# Reshaping a nanobody against a bacterial carrier domain

The starting design was a nanobody modelled against a largely helical face of its target, a bacterial carrier domain-containing protein.

Target sequence: MKHEQLVREFFARNAASSLPEGQDGLDVYYLDAGLIDSFGIVTMISDFESALGITFTAEDMQSYEFQTVGGLIGILDRLAASSAA

Starting nanobody: EVQLVESGGGVVQPGGSLRLSCAASGSIFNILFMAWYRQAPGKQRELVALIMGDRPIFSADSVKGRFTISRVNAKDTVYLQMNSLRPEDTALYYCYMLQRPRGPLVEYWGQGTLVTVSS

Folding the sequences together gives this model.
Amino acid sequence: MKHEQLVREFFARNAASSLPEGQDGLDVYYLDAGLIDSFGIVTMISDFESALGITFTAEDMQSYEFQTVGGLIGILDRLAASSAA
Amino acid sequence: EVQLVESGGGVVQPGGSLRLSCAASGSIFNILFMAWYRQAPGKQRELVALIMGDRPIFSADSVKGRFTISRVNAKDTVYLQMNSLRPEDTALYYCYMLQRPRGPLVEYWGQGTLVTVSS
């Protein structure tokens, strides 16, 4: 995953607790775990869009992938690859 | 250009139920999500429940199993069904919408509806 470090650093800045290392951290539902609230979601969207030159769609955000740390990284990887093309 | 109007707040006894409604009107093009927040006196505003499309994706642990967010897409209305209410649920409840009508993200907040749970 090309953007795992970016995502982990975002949660480290914004969360009261750290993500587990490895796959356990990737499976975390970050809203349910309290790592961010919906104020954090807006900041997250804006930060990643600015850093990567991407735009999230409503479809991306409605996906099951958007709910987990690993799924979010996957969406970022896909969107960044499309934008670079 | 979008207005969010909450309703359904009031005074209720512990164990009671309320249903909050949020009617959205105006230039609604591309809703990313809608949510309910609440703010008790002297506390930070906190996320209560969040819905993307018609899928509830989050509810706070303090309300899980008691509060249900739902949305009627044809009316751009979001609801919060609050059951088994407790005094600690007393707060001003705000409707929230994030949308992308022209490219930039735009946030909209309602004025809030007061819920008081007391005997």

Numbering runs sequentially along each chain, without an antibody scheme. The binder's CDR1 rested on target Ile41, Ala58 and Met61, CDR2 reached target Leu31 and the stretch from Met61 to Gln67, and CDR3 lay along target Val42, Ile45 and Glu49. Framework residues covered target Ser38 and Phe39.

Every structure and change in binding here was computed, not measured. A script made each design from the best one so far, called the template.

## 1. Threonine in place of Arg100

In CDR3, Arg100 formed a salt bridge with target Glu49 and touched target Thr55. With threonine, the design was predicted to be a far weaker binder. No reliable pose emerged, but a short, neutral side chain presumably could not replace the charge pair.

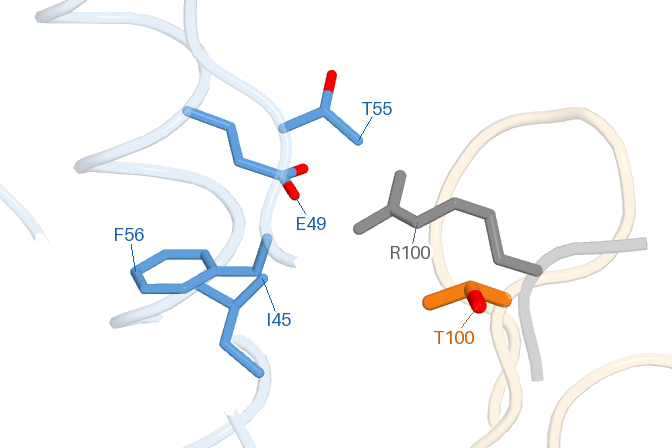
Threonine (orange) in place of Arg100 (gray), with target Ile45, Glu49, Thr55 and Phe56 in blue. These views use one predicted model apiece and draw its polar contacts as dashes; the discussion ignores those that don't recur across predictions.

## 2. Histidine in place of Phe33

Phe33 in CDR1 lay against target Ile41 and Met61. With histidine, modelled binding moved downward. The pose was uncertain, though a polar ring probably suited these greasy neighbours poorly.

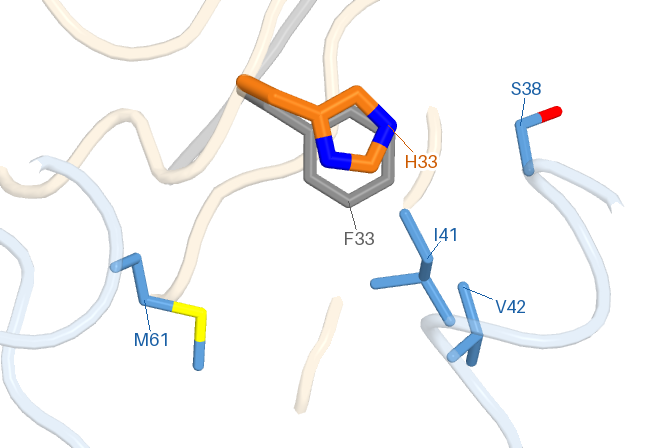
Histidine in place of Phe33, near target Ile41 and Met61.

## 3. Glutamine in place of Ile31

CDR1's Ile31 only grazed target Ala58 and Gln62. In silico, glutamine looked like a wash, so the template stayed. It still brushed Ala58, suggesting that neither side chain contributed much.

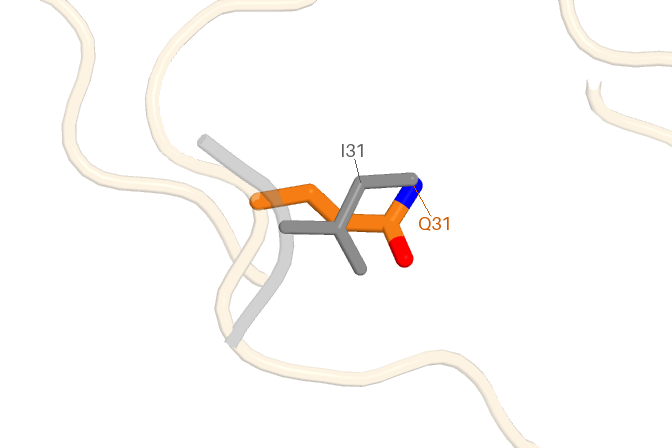
Glutamine in place of Ile31, with no target residue close enough to draw.

## 4. Arginine in place of Tyr96

Tyr96 in CDR3 barely reached target Val42. The arginine variant was predicted to associate less readily than the template. It could not be placed with confidence; a charge beside valine may have been costly.

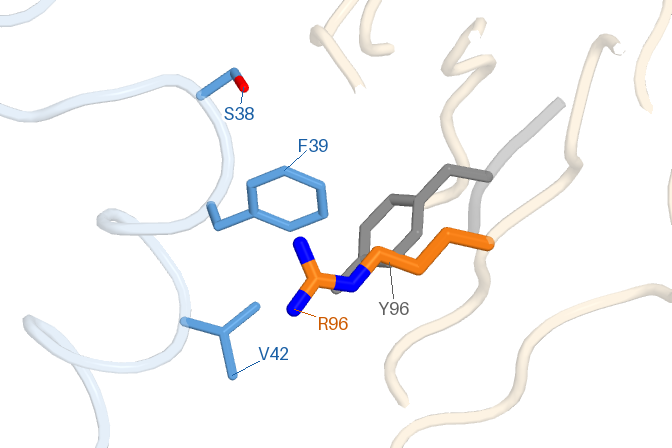
Arginine in place of Tyr96, near target Ser38, Phe39 and Val42.

## 5. Tryptophan in place of Leu98

CDR3's Leu98 sat on target Val42. Given tryptophan, expected binding was greatly diminished. There was no dependable pose, but the double ring may have been too bulky against the helix.

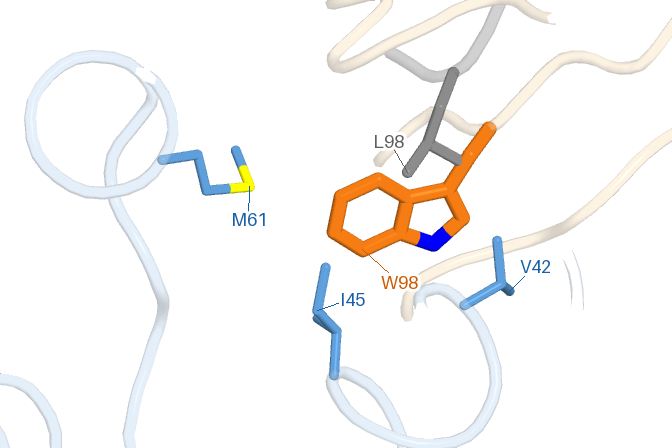
Tryptophan in place of Leu98, near target Val42, Ile45 and Met61.

## 6. Tryptophan in place of Tyr96

The template's Tyr96 merely skimmed target Val42. With tryptophan, predicted binding improved greatly, and this design became the template.

Trp96 packed against target Ser38. Elsewhere, binder Ile31 and Leu32 gained backbone hydrogen bonds to target Gln62, and binder Phe33 traded target Met61 for Phe66. Binder Leu47 and Met52 left target Ser38 and Met61, respectively. A broad, uncharged ring probably filled spare room and resettled the interface.

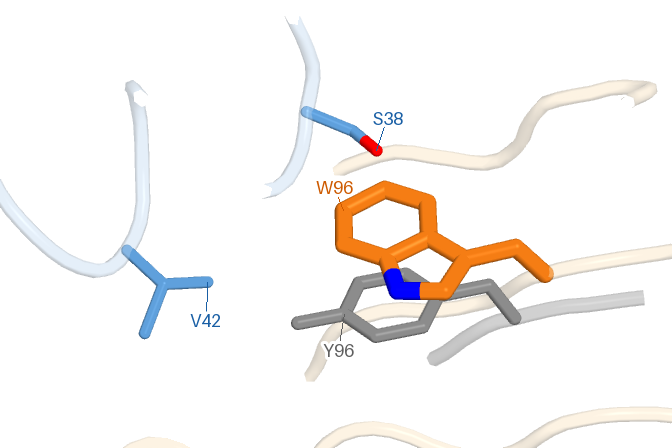
Tryptophan in place of Tyr96, near target Ser38 and Val42.

## 7. Tryptophan in place of Phe58

Phe58 in CDR2 now covered target Leu31, Asp32 and Gly34. Tryptophan made a weaker predicted binder. It kept the latter two contacts but lost Leu31, while binder Phe33 lost target Phe66, suggesting poorer hydrophobic packing in this template.

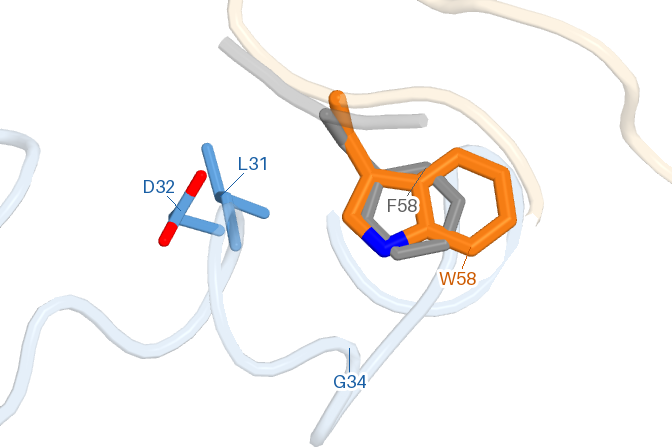
Tryptophan in place of Phe58, near target Leu31, Asp32 and Gly34.

## 8. Phenylalanine in place of Leu105

CDR3's Leu105 rested on target Val42 and Ile45. With phenylalanine, modelled binding moved sharply downward. Both contacts survived, but binder Arg100 lost a hydrogen bond to the backbone of target Phe56, and binder Phe33 and Phe58 lost target Phe66 and Gly34, respectively. The ring may have wedged the surfaces apart.

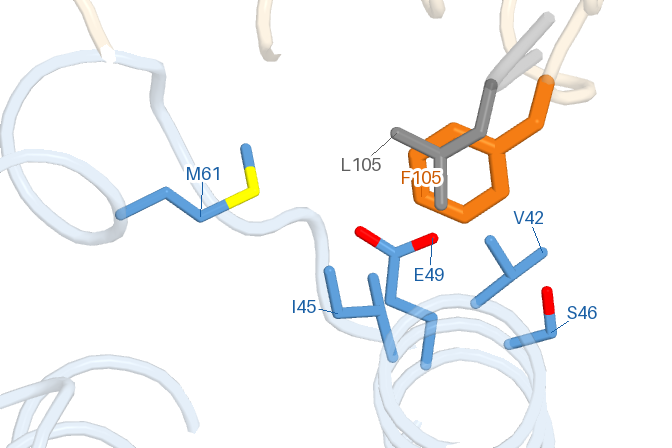
Phenylalanine in place of Leu105, near target Val42 and Ile45.

## 9. Leucine in place of Ile31

Binder Ile31 now hydrogen-bonded through its backbone to target Gln62. In silico, leucine looked like a downgrade. That bond remained, but binder Leu32 lost its own, and binder Glu107 left target Phe39. The contacts did not explain why so modest a replacement spread.

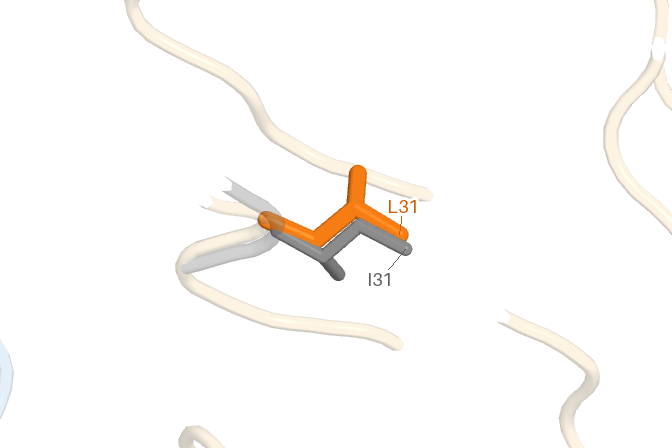
Leucine in place of Ile31, with no target residue near enough to show.

## 10. Phenylalanine in place of Arg100

Binder Arg100 paired with target Glu49 and hydrogen-bonded to the backbone of target Phe56. The phenylalanine variant was predicted to associate far less readily. Like threonine, it gave no trustworthy pose, suggesting that bulk could not substitute for charge and hydrogen bonding.

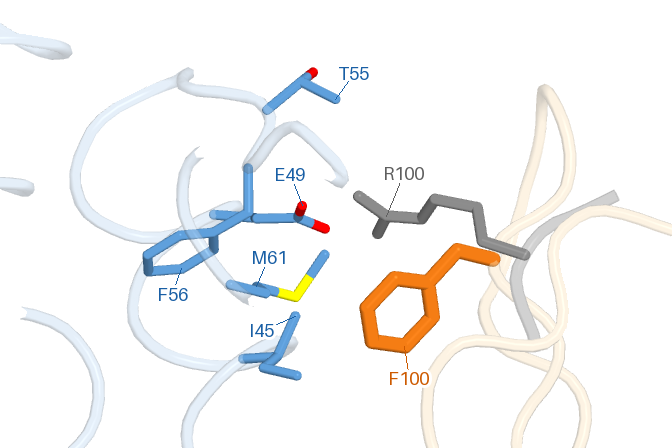
Phenylalanine in place of Arg100, near target Glu49 and Phe56.

## 11. Tryptophan in place of Met52

Met52 in CDR2 touched target Gln62 and Gln67. Given tryptophan, expected binding fell steeply.

The ring kept both contacts, added target Met61 and Ser63, and hydrogen-bonded to Met61's backbone. However, binder Leu32 and Arg55 lost their hydrogen bonds to Gln62, and binder Glu107 left target Phe39. Its bulk probably displaced more valuable interactions than it made.

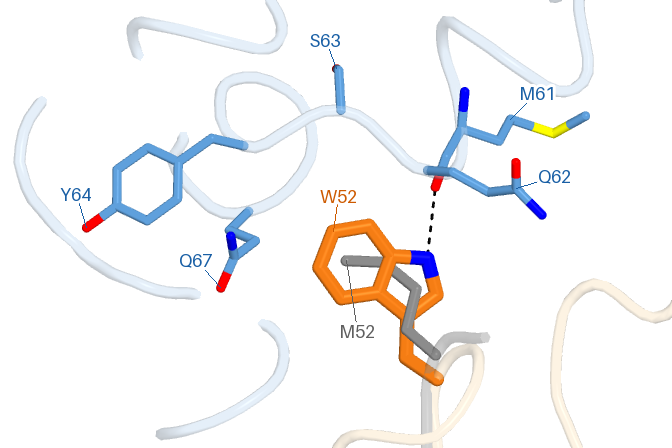
Tryptophan in place of Met52, near target Met61, Gln62, Ser63 and Gln67.

## 12. Isoleucine in place of Phe33

Binder Phe33 nestled against target Ile41 and Phe66. With isoleucine, predicted binding deteriorated. It only grazed target Ile41 and Ile45, and both CDR1 backbone bonds to target Gln62 vanished as CDR2 repacked. Hydrophobicity without the ring's reach seemed insufficient.

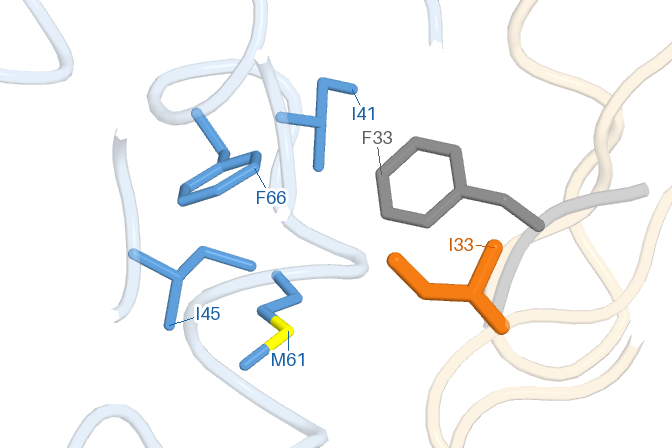
Isoleucine in place of Phe33, near target Ile41, Ile45 and Phe66.

## 13. Asparagine in place of Leu32, tryptophan in place of Phe58

CDR1's Leu32 touched target Ala58, Met61 and Gln62, with a backbone bond to the last; binder Phe58 covered target Leu31, Asp32 and Gly34. The pair of replacements made a much weaker predicted binder.

Asn32 kept only Met61 and Trp58 only Asp32. Thinner packing was a plausible cause, though asparagine's share was not isolated.

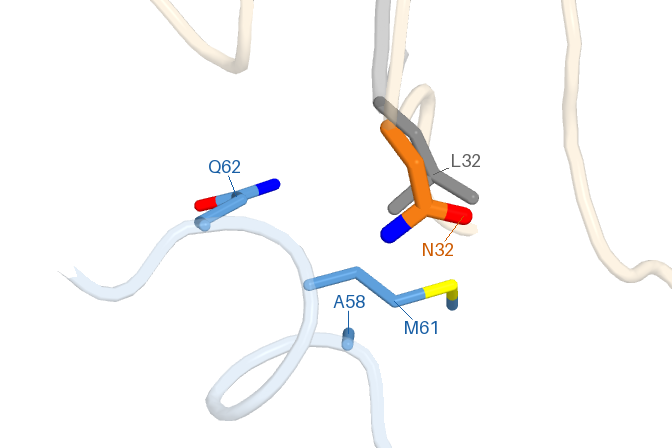
Asparagine in place of Leu32, near target Ala58, Met61 and Gln62.

## 14. Leucine in place of Phe58

Binder Phe58 spanned target Leu31, Asp32 and Gly34. With leucine, modelled binding moved downward. It scarcely reached the first two, and binder Phe33 lost target Phe66. Leucine was probably too small for this patch.

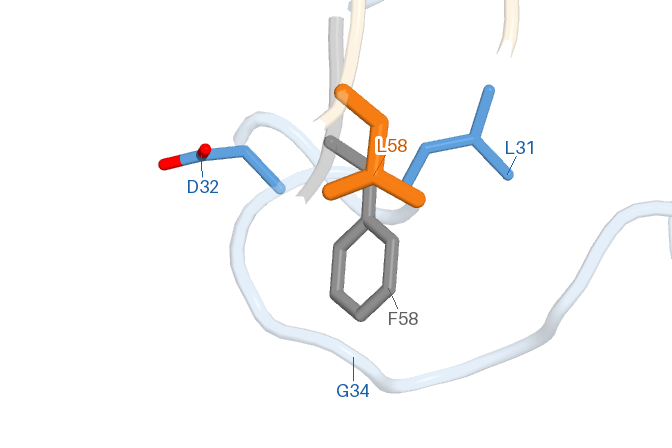
Leucine in place of Phe58, near target Leu31, Asp32 and Gly34.

## 15. Valine in place of Phe33

Binder Phe33 bridged target Ile41 and Phe66. Computationally, valine looked like a step down. It merely brushed target Met61, and CDR1 lost both backbone bonds to target Gln62. Together with histidine and isoleucine, this pointed to a need for a large, nonpolar ring.

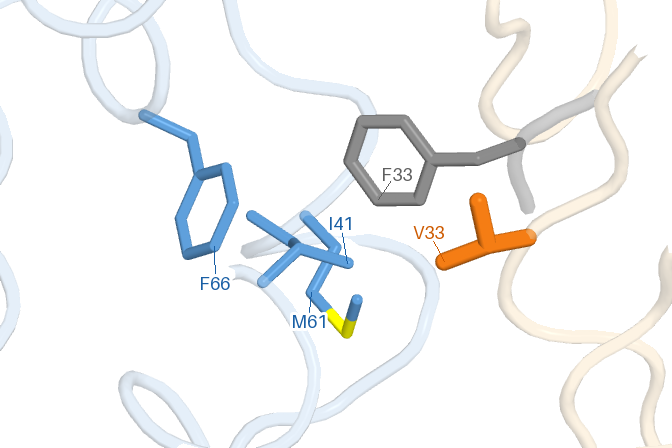
Valine in place of Phe33, near target Ile41, Met61 and Phe66.

## 16. Isoleucine in place of Met52, tryptophan in place of Phe58

Binder Met52 met target Gln62 and Gln67, while binder Phe58 met target Leu31, Asp32 and Gly34. The variant was predicted to associate less readily.

Ile52 lost Gln67 and Trp58 lost Leu31. These losses apparently outweighed binder Phe33's new contacts with target Ile45 and Met61, though isoleucine was never tested alone.

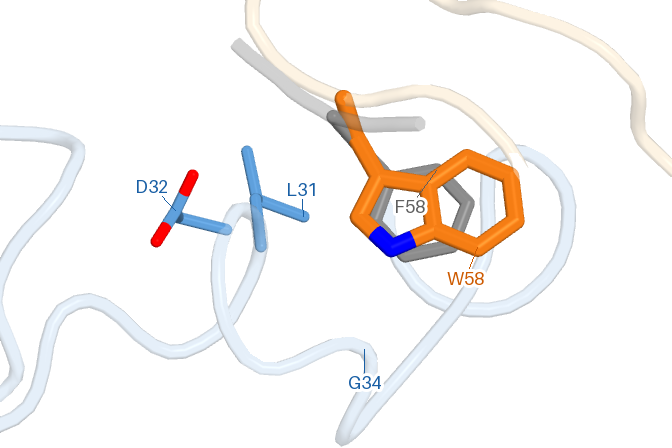
Tryptophan in place of Phe58, beside target Leu31, Asp32 and Gly34.

## 17. Threonine in place of Leu32

Binder Leu32 lay against target Ala58, Met61 and Gln62. Given threonine, expected binding improved, and this design became the template.

Thr32 kept all three contacts, although CDR1's backbone bonds to Gln62 disappeared. Binder Asn30 gained target Ala58, and binder Phe33 gained target Leu31 and Met61. The compact, branched side chain may have let the loop pack more closely.

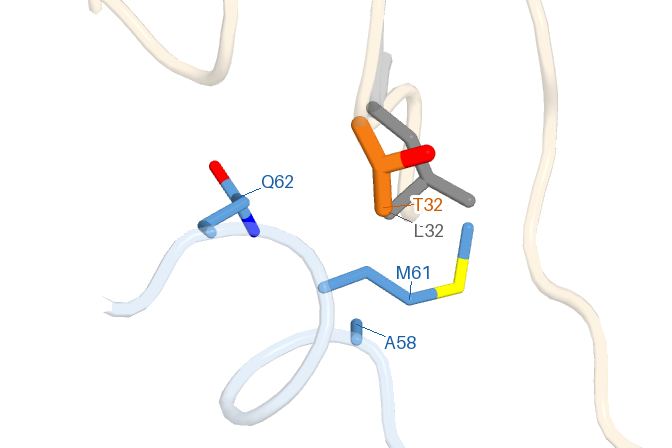
Threonine in place of Leu32, near target Ala58, Met61 and Gln62.

## 18. Lysine in place of Ile57, tryptophan in place of Phe58

In CDR2, Ile57 now touched target Leu31, and its neighbour Phe58 touched target Asp32 and Gly34. With both replaced, predicted binding improved, and the pair was kept.

Lys57 retained Leu31, formed a salt bridge with Asp32, and packed against and hydrogen-bonded to target Gln67. Trp58 touched only Gly34, and binder Arg55 left target Tyr64. The new polar contacts plausibly helped, but neither replacement was tested alone on this template, so the credit belonged to the pair.

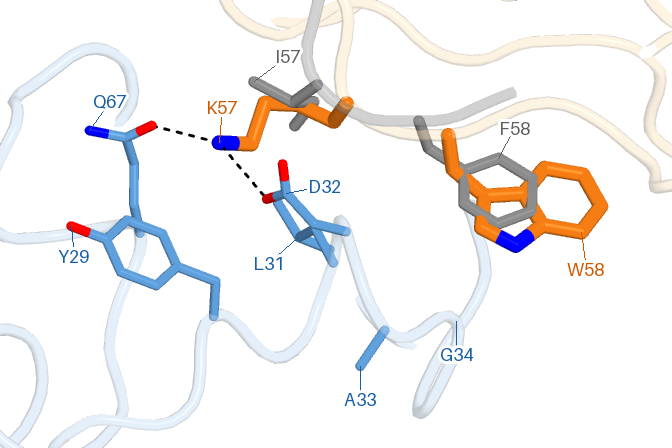
Lysine in place of Ile57 and tryptophan in place of Phe58, near target Leu31, Asp32, Gly34 and Gln67.

## What this target wants from a binder

Design 18 was the best overall, carrying Thr32, Lys57, Trp58 and Trp96. Its interface was confidently modelled, and its predicted binding was far better than the starting design's.

Final nanobody: EVQLVESGGGVVQPGGSLRLSCAASGSIFNITFMAWYRQAPGKQRELVALIMGDRPKWSADSVKGRFTISRVNAKDTVYLQMNSLRPEDTALYYCWMLQRPRGPLVEYWGQGTLVTVSS

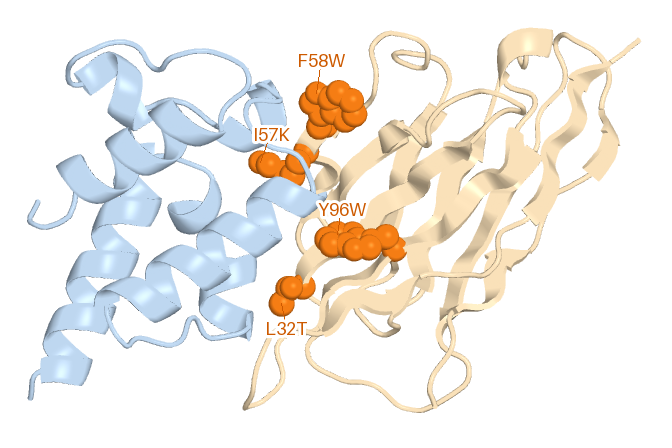
The final complex, with the target pale blue, the binder pale orange and the replaced side chains as orange spheres.

In CDR3, the predictions favored tryptophan at 96 against target Ser38, arginine at 100 for target Glu49, and leucines at 98 and 105 along the helix bearing target Val42. In CDR1, they favored compact threonine at 32 and phenylalanine at 33, amid target Leu31, Ile41, Met61 and Phe66. In CDR2, they preferred flexible methionine at 52 and lysine at 57 facing target Asp32, with tryptophan at 58 succeeding only alongside that lysine.

They disfavored larger rings at binder positions 52, 98 and 105, smaller or polar side chains at 33, leucine at 31 or 58, arginine at 96, and loss of the positive charge at 100.